Substitutions in a nanobody against a Rhizobium TetR/AcrR family regulator

The site on this target, a TetR/AcrR family transcriptional regulator from Rhizobium, poses a problem of mixed chemistry. Its helices and a short loop present aliphatic side chains right beside acidic and basic ones, so a binder has to cover greasy surface without stranding the nearby charges. All structures and binding outcomes here are computer predictions, and none has been measured.

Target sequence: MTEQSPKYVSTDTRRREIAAAVRALIVEKGIDGLRTRDVAARVGINIATLHYHVPSKEALLGLVMDTLQEEFIEQGQRVNQIALDPLGRLKLEIAEYKSLLVHKPDLLPLIEEIGKRARLDPLLEPKVRAMRINWHRRFVTILEEGRAAGQFRSTLDPEAGAHIVIGALVSFQYKPRHLLSLFDSVAEELIRSFTAAPI

Starting nanobody: QVQLVESGGGSVQAGGSLRLSCAASGYISDDGYMAWFRQAPGKGDERVAVINTGDGSTNYADSVKGRFTISQDNAKNTVYLQMNSLKPEDTALYYCASLFWIKKFTYELNWGQGTQVTVSS

Folding the sequences together gives this model.
Amino acid sequence: MTEQSPKYVSTDTRRREIAAAVRALIVEKGIDGLRTRDVAARVGINIATLHYHVPSKEALLGLVMDTLQEEFIEQGQRVNQIALDPLGRLKLEIAEYKSLLVHKPDLLPLIEEIGKRARLDPLLEPKVRAMRINWHRRFVTILEEGRAAGQFRSTLDPEAGAHIVIGALVSFQYKPRHLLSLFDSVAEELIRSFTAAPI
Amino acid sequence: QVQLVESGGGSVQAGGSLRLSCAASGYISDDGYMAWFRQAPGKGDERVAVINTGDGSTNYADSVKGRFTISQDNAKNTVYLQMNSLKPEDTALYYCASLFWIKKFTYELNWGQGTQVTVSS
Repeated sequence: MTEQSPKYVSTDTRRREIAAAVRALIVEKGIDGLRTRDVAARVGINIATLHYHVPSKEALLGLVMDTLQEEFIEQGQRVNQIALDPLGRLKLEIAEYKSLLVHKPDLLPLIEEIGKRARLDPLLEPKVRAMRINWHRRFVTILEEGRAAGQFRSTLDPEAGAHIVIGALVSFQYKPRHLLSLFDSVAEELIRSFTAAPI
Repeated sequence: QVQLVESGGGSVQAGGSLRLSCAASGYISDDGYMAWFRQAPGKGDERVAVINTGDGSTNYADSVKGRFTISQDNAKNTVYLQMNSLKPEDTALYYCASLFWIKKFTYELNWGQGTQVTVSS
């Protein structure tokens, strides 16, 4: 006997379903082509139900940013639990970014497009800023701990180092895809610069 | 893909010892980590112990330091968790994980199904 529950969904499950539909529609049609009725149809709910939970296009984009941040935090927590040491954690953060570039090629452009809109939107801008700050702080923490543990050079500035790592990683969003083969060598140069004695 | 199979769980009285094994279906890479986790009833996962498979360095949760020891035997493709001075609080499903680098900045993460440990008063 196949068990099928009555048609009801927890609030968190509904949030994630709506966010997934919005992400898919933005990939298909762009943000300007996003319509709330198309989101409702994709999720399988009526438009009034959708509007009650998420009353505007900006709220839909905000929900996408919220759920992406939750996903990034959950992913990082799984991976970070296994890494022993700050150098290992740095390698894992870099590997996670590489995985997004290779396996989820639509995601980073999506975040960029939402970010462009956020400059003019007081509800979106804090969410985009929080995501950027949280990512930066993860690297700062890793670099601080690695310096304290002697894995990174004592002269390392963790704030500046985090900007350098993020700048190098983000640059790959703008390169032709055939240059993704350079990713590992760039990342190795970054790590070498953090572990090498100053000249 | 590496498959991980745990064994050695069971029931023991407080103060007793157990040794858990995590057998890998293939070679244990010397470039990564093996870890033991536990999940007690109604609680989240706790990383109990981890070993760097390359340099052998280890780390333990504070709740088990001095009582538990993680080790590896590469000839048997196995990682062990020696659990001494067991307490009822150590009752949980114990499972292992592996994280191995398969390329630069590309890793493979695998989880075992777990083995139950029950410590009675």

Numbering runs sequentially along each chain, with no antibody scheme, and every substitution is in the binder. At the start, binder Tyr33, Phe37, Val50 and Asn59 meet the target stretch from Gln81 to Asp85. CDR3 lies against the helices, where Phe105 sits among target Lys91, Ile94, Ala95, Asp184, Ala187, Glu188 and Ile191, and Tyr107 spans target Val79, Leu92, Ala95 and Glu96.

Predicted binding verdict for N52L, in CDR2: steady. Asn52 only grazes target Leu84, and the leucine finds no lasting partner. Elsewhere, binder Trp111 picks up target Ile82 while Tyr33 and Asn59 let go of Leu84, changes that may offset each other. The starting sequence remains the best design so far.

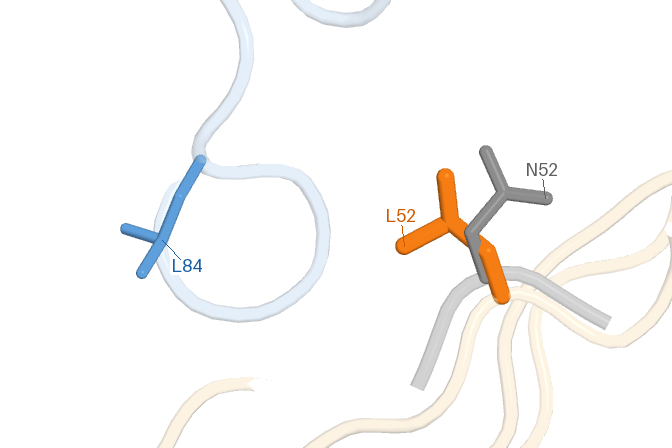
N52L beside target Leu84, with the old side chain in gray, the new one in orange and the target in blue. Here and below, any dashes link polar atoms that lie close in one sampled model; the discussion ignores those that don't recur across predictions.

With T58W installed in CDR2, the mutant is predicted to be about equivalent to the best design so far. Threonine and tryptophan both just brush target Leu84, so the large ring seems to have little to cover. It is not kept.

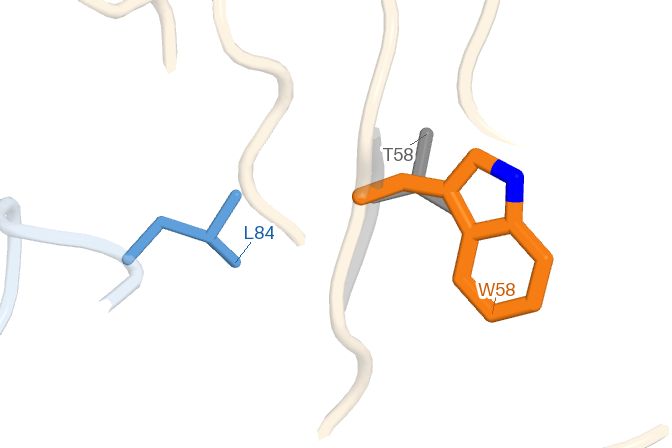
T58W with target Leu84.

If Y33R+L99V+Y107K is applied, predicted binding goes down sharply. Before, Tyr33 in CDR1 packs against target Ile82, Ala83 and Leu84 and hydrogen bonds to Asp85. In CDR3, Leu99 touches target Ile82 and Leu92, and Tyr107 adds a hydrogen bond to Glu96 to its packing. The mutant cannot be placed reliably, so there are no new contacts to read. Losing nonpolar surface at all these positions is a plausible cause, and the set is dropped.

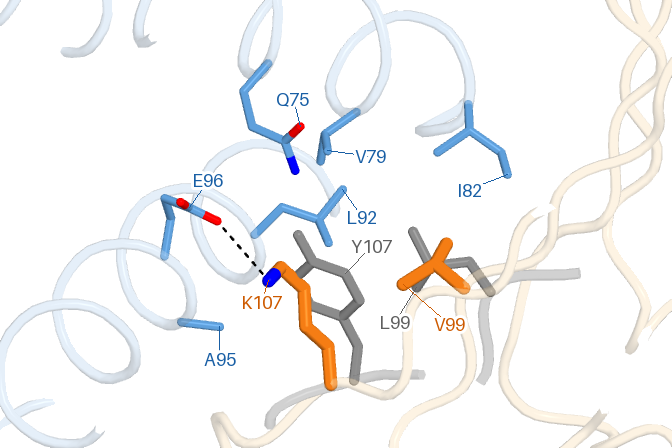
Y107K and L99V with target Gln75, Val79, Ile82, Leu92, Ala95 and Glu96.

Following Y33N+N52Y+Y107Q, predicted binding is reduced. Asn33 loses the bond to target Asp85 and scarcely reaches Ile82. Gln107 still bonds to target Glu96 and touches Leu92 and Ala95, but gives up Val79. Tyr52 now rests on target Leu84, and binder Arg47 bonds to the backbone of Ala83. These gains apparently fall short of replacing the original tyrosines, and the mutant is set aside.

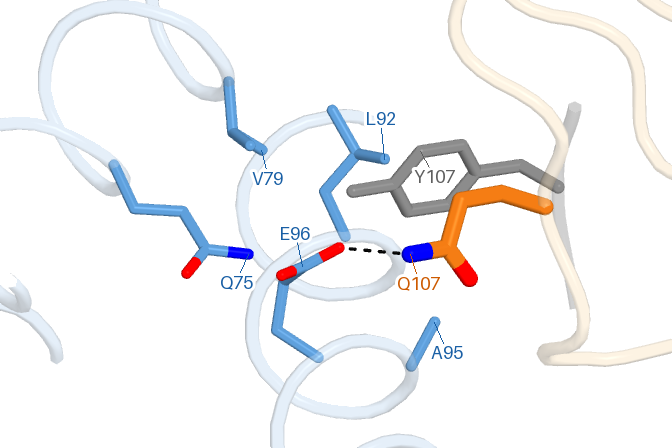
Y107Q with target Gln75, Val79, Leu92, Ala95 and Glu96.

The N59I mutant, altered in CDR2, is predicted to engage the target about as strongly as the best design so far. Isoleucine lies against target Leu84 just as asparagine does. A greasier partner for that loop leucine brings no evident benefit, and Asn59 stays.

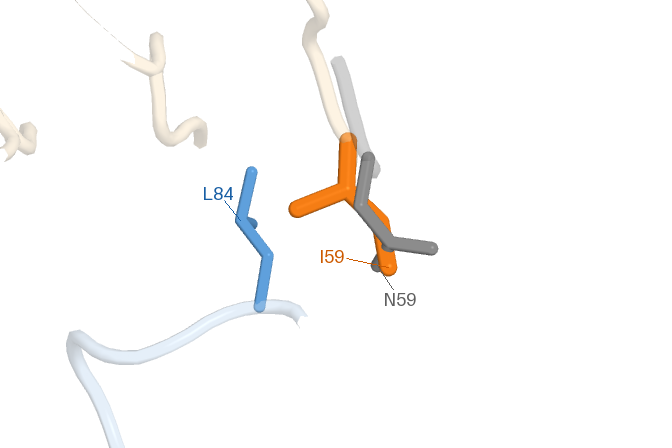
N59I with target Leu84.

Predicted binding verdict for L99V+F105Y+Y107K, all in CDR3: worsened. The shorter Val99 keeps target Ile82 but misses Leu92. Tyr105 gains a hydrogen bond to target Glu188 and loses Ala95, while Lys107 forms a salt bridge with Glu96 and loses Val79. The new polar links do not seem to repay the lost packing, though no single substitution can be blamed. None is retained.

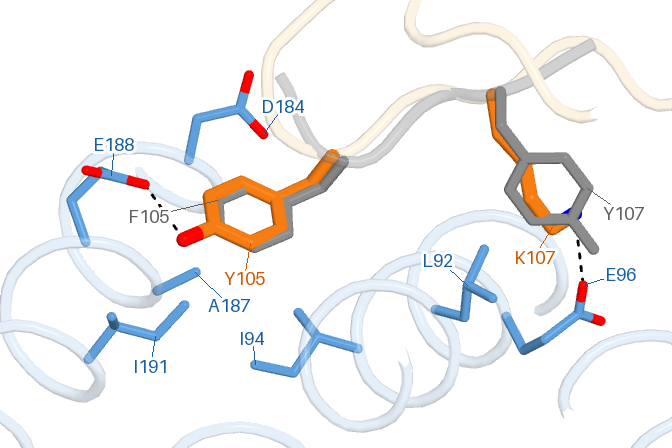
F105Y and Y107K with target Leu92, Ile94, Glu96, Asp184, Ala187, Glu188 and Ile191.

With Y107L installed, the binder is predicted to be far inferior to the best design so far. Leucine touches only target Ala95, surrendering Val79, Leu92 and Glu96, hydrogen bond included. This lone substitution suggests that hydrophobicity is not enough here: tyrosine offers both a broad ring for the aliphatic patch and a hydroxyl for the neighboring acid. Tyr107 stays.

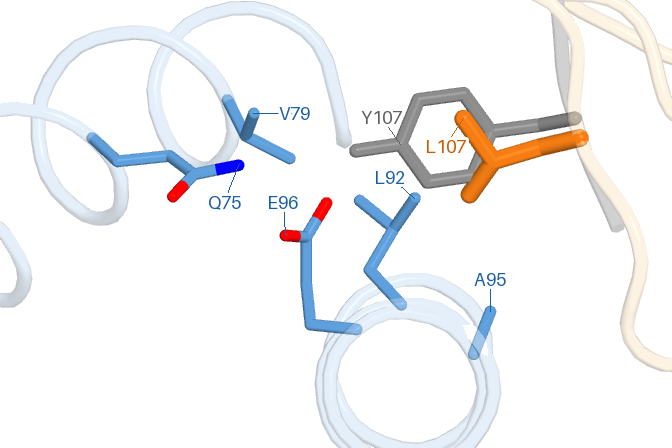
Y107L with target Gln75, Val79, Leu92, Ala95 and Glu96.

If L109E is applied in CDR3, predicted binding goes down. Leu109 lightly touches target Ile82, whereas the glutamate skims Gln75, Arg78 and Val79 without forming a salt bridge. A carboxylate at an interface may be costly when it has no firm partner. The substitution is discarded.

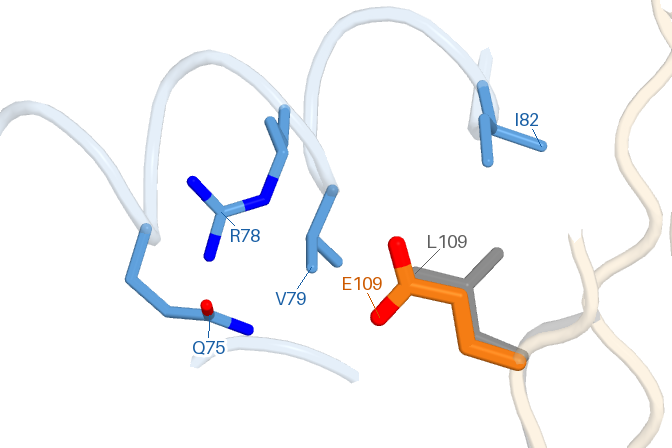
L109E with target Gln75, Arg78, Val79 and Ile82.

Following F105V, predicted binding is reduced. Valine keeps target Ile94, Asp184 and Ala187 and picks up Phe183, but loses Lys91, Ala95, Glu188 and Ile191. Binder Trp101 also slips off Ala95. A small branched side chain probably cannot fill the space between these helical segments as the phenyl ring does, and Phe105 is retained.

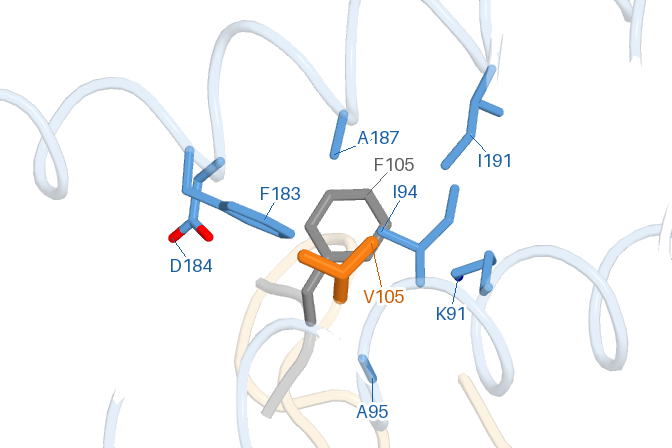
F105V with target Lys91, Ile94, Ala95, Phe183, Asp184, Ala187 and Ile191.

The T58L mutant is predicted to bind about as strongly as the best design so far. The faint contact of Thr58 with target Leu84 disappears. Together with the tryptophan result, this suggests a position on the fringe of the interface, and the threonine stays.

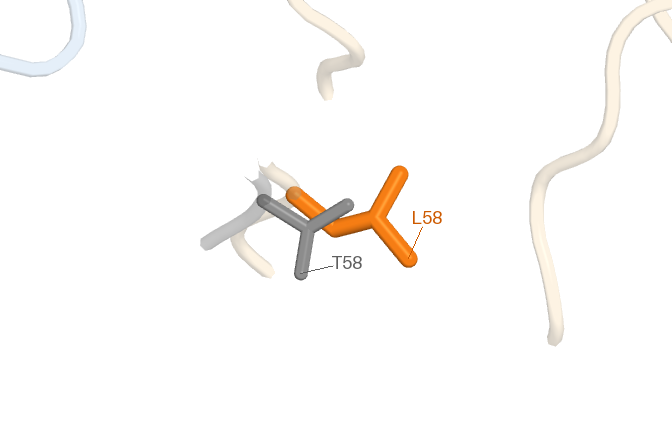
T58L, with no target residue near enough to draw.

Predicted binding verdict for Y33R+N52D+Y107A: worsened. Arg33 replaces the tyrosine's contacts with a salt bridge to target Asp85, a bond to the Ile82 backbone and packing on Leu84. Asp52 has no stable contact, and binder Arg47 takes over from Asn59 at Leu84. Ala107 hardly reaches target Leu92 and Ala95, making the missing ring a likely contributor, although the contacts do not explain why this mutant suffers less than Y107L. It is not adopted.

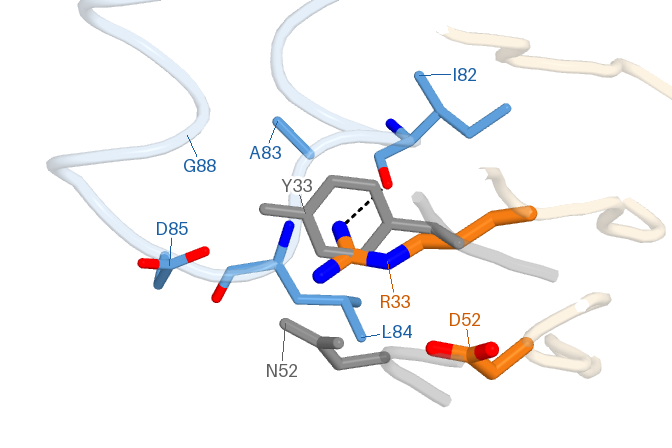
Y33R and N52D with target Ile82, Ala83, Leu84, Asp85 and Gly88.

With I28T+W101F+L109E installed, the binder is predicted to be roughly equivalent to the best design so far. Position 28 in CDR1 stays clear of the target. In CDR3, Phe101 keeps the tryptophan's contacts with target Lys91 and Leu92 but not Ala95, and this time Glu109 packs against Arg78 and Ile82 and forms a salt bridge with Arg78. Binder Asp31 pairs with target Lys91, while Ala97 and Trp111 reach Ile82. Since L109E alone is unfavorable, its companions may be compensating. The starting sequence still stands.

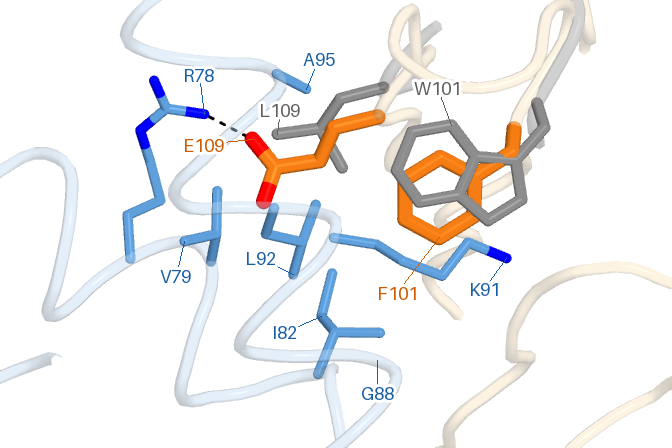
W101F and L109E with target Arg78, Val79, Ile82, Gly88, Lys91, Leu92 and Ala95.

If Y33F+K104G+F105W is applied, predicted binding goes down. Phe33, lacking the hydroxyl, loses the bond to target Asp85 as well as contact with Ala83. Gly104 in CDR3 preserves a backbone bond to target Lys98 but forfeits the lysine's packing on Asp184 and Glu188 and its salt bridge to the latter. Trp105 misses target Ala95, and binder Thr106 stops bonding to Lys98. Any of these losses could matter, and the set is dropped.

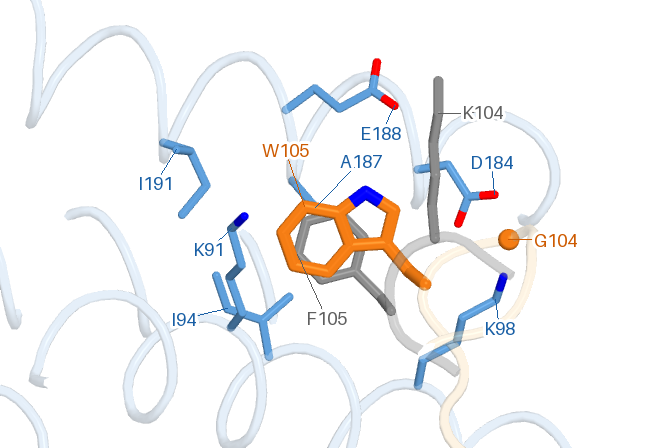
F105W and K104G with target Lys91, Ile94, Lys98, Asp184, Ala187, Glu188 and Ile191.

Following D30S+T53I+T106V, predicted binding is enhanced. Positions 30 in CDR1 and 53 in CDR2 have no lasting target contact before or after. In CDR3, the hydrogen bond from Thr106 to target Lys98 gives way to packing by the similarly shaped valine. The lysine's hydrocarbon stem may suit a nonpolar neighbor, but the gain cannot be assigned to one substitution. The whole set is carried forward as the best design so far.

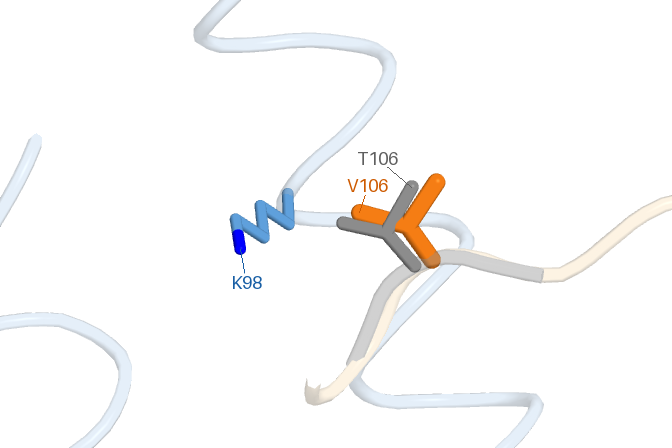
T106V with target Lys98.

The W101F mutant of that design is predicted to engage the target more strongly than its parent. The smaller ring again holds target Lys91 and Leu92 and releases Ala95. Binder Asp31 gains a salt bridge to Lys91, and Ala35 and Val50 close on target Ile82 as Leu109 leaves it. Trimming the ring may let the surrounding residues settle better, which would also fit the earlier compensation for L109E. This becomes the best design so far.

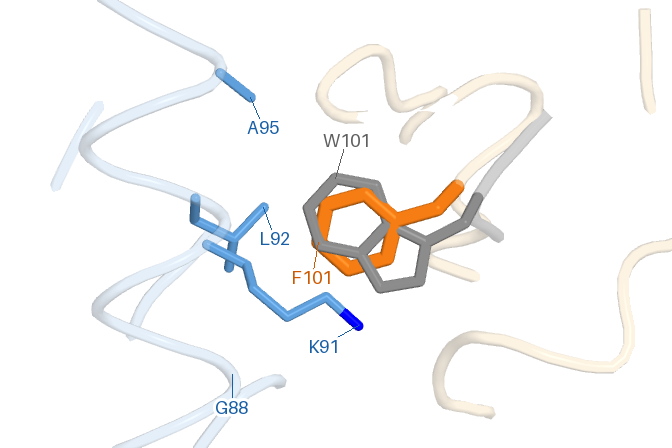
W101F with target Gly88, Lys91, Leu92 and Ala95.

Predicted binding verdict for F100L, added to that design: improved. Neither side chain at this CDR3 position keeps contact with the target, so the contacts offer no explanation, and an effect on loop shape is only a guess. The substitution is kept.

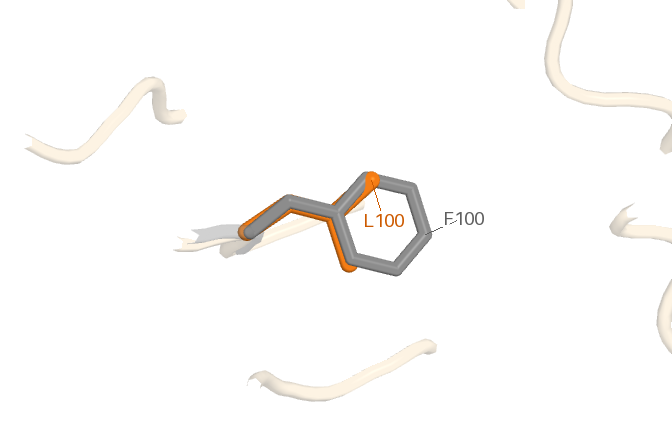
F100L, with no target residue within drawing range.

The best design overall carries D30S+T53I+F100L+W101F+T106V. It is predicted to bind far better than the starting nanobody, and its interface is modelled with confidence.

Final sequence: QVQLVESGGGSVQAGGSLRLSCAASGYISSDGYMAWFRQAPGKGDERVAVINIGDGSTNYADSVKGRFTISQDNAKNTVYLQMNSLKPEDTALYYCASLLFIKKFVYELNWGQGTQVTVSS

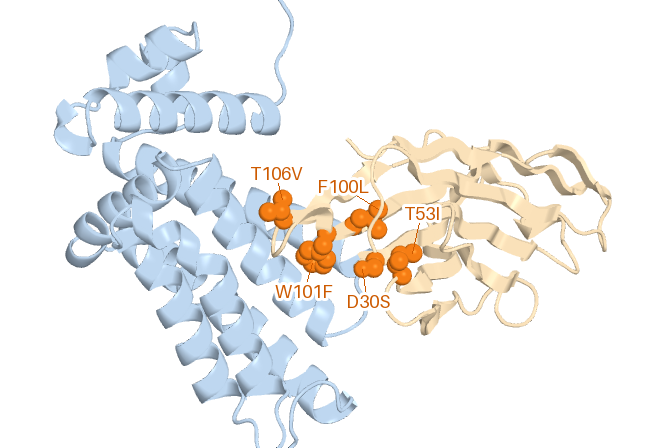
The final complex, with the target in pale blue, the binder in pale orange and the side chains that differ from the start as orange spheres.

For this target, the predictions favor aromatic anchors in CDR3. Binder position 107 does best with tyrosine, covering target Val79, Leu92 and Ala95 and, in the final model, hydrogen bonding to Gln75 and Glu96. Position 105 favors phenylalanine among target Ile94, Ala95, Ala187 and Ile191, and position 101 favors phenylalanine over tryptophan against Lys91 and Leu92. Around these, the favored design has Tyr33 bonding to target Asp85, Leu99 on Val79, Ile82 and Leu92, Val106 on Lys98, and salt bridges from Asp31 to Lys91 and from Lys104 to Glu188, though none of these is tested alone. Leucine at 100 is favored for reasons that remain unclear.

The predictions argue against shrinking the rings at 105 and 107, trading their packing for polar links, or introducing glutamate at 109 on its own. Extra hydrophobic bulk at 52, 58 or 59, near target Leu84, shows no predicted advantage.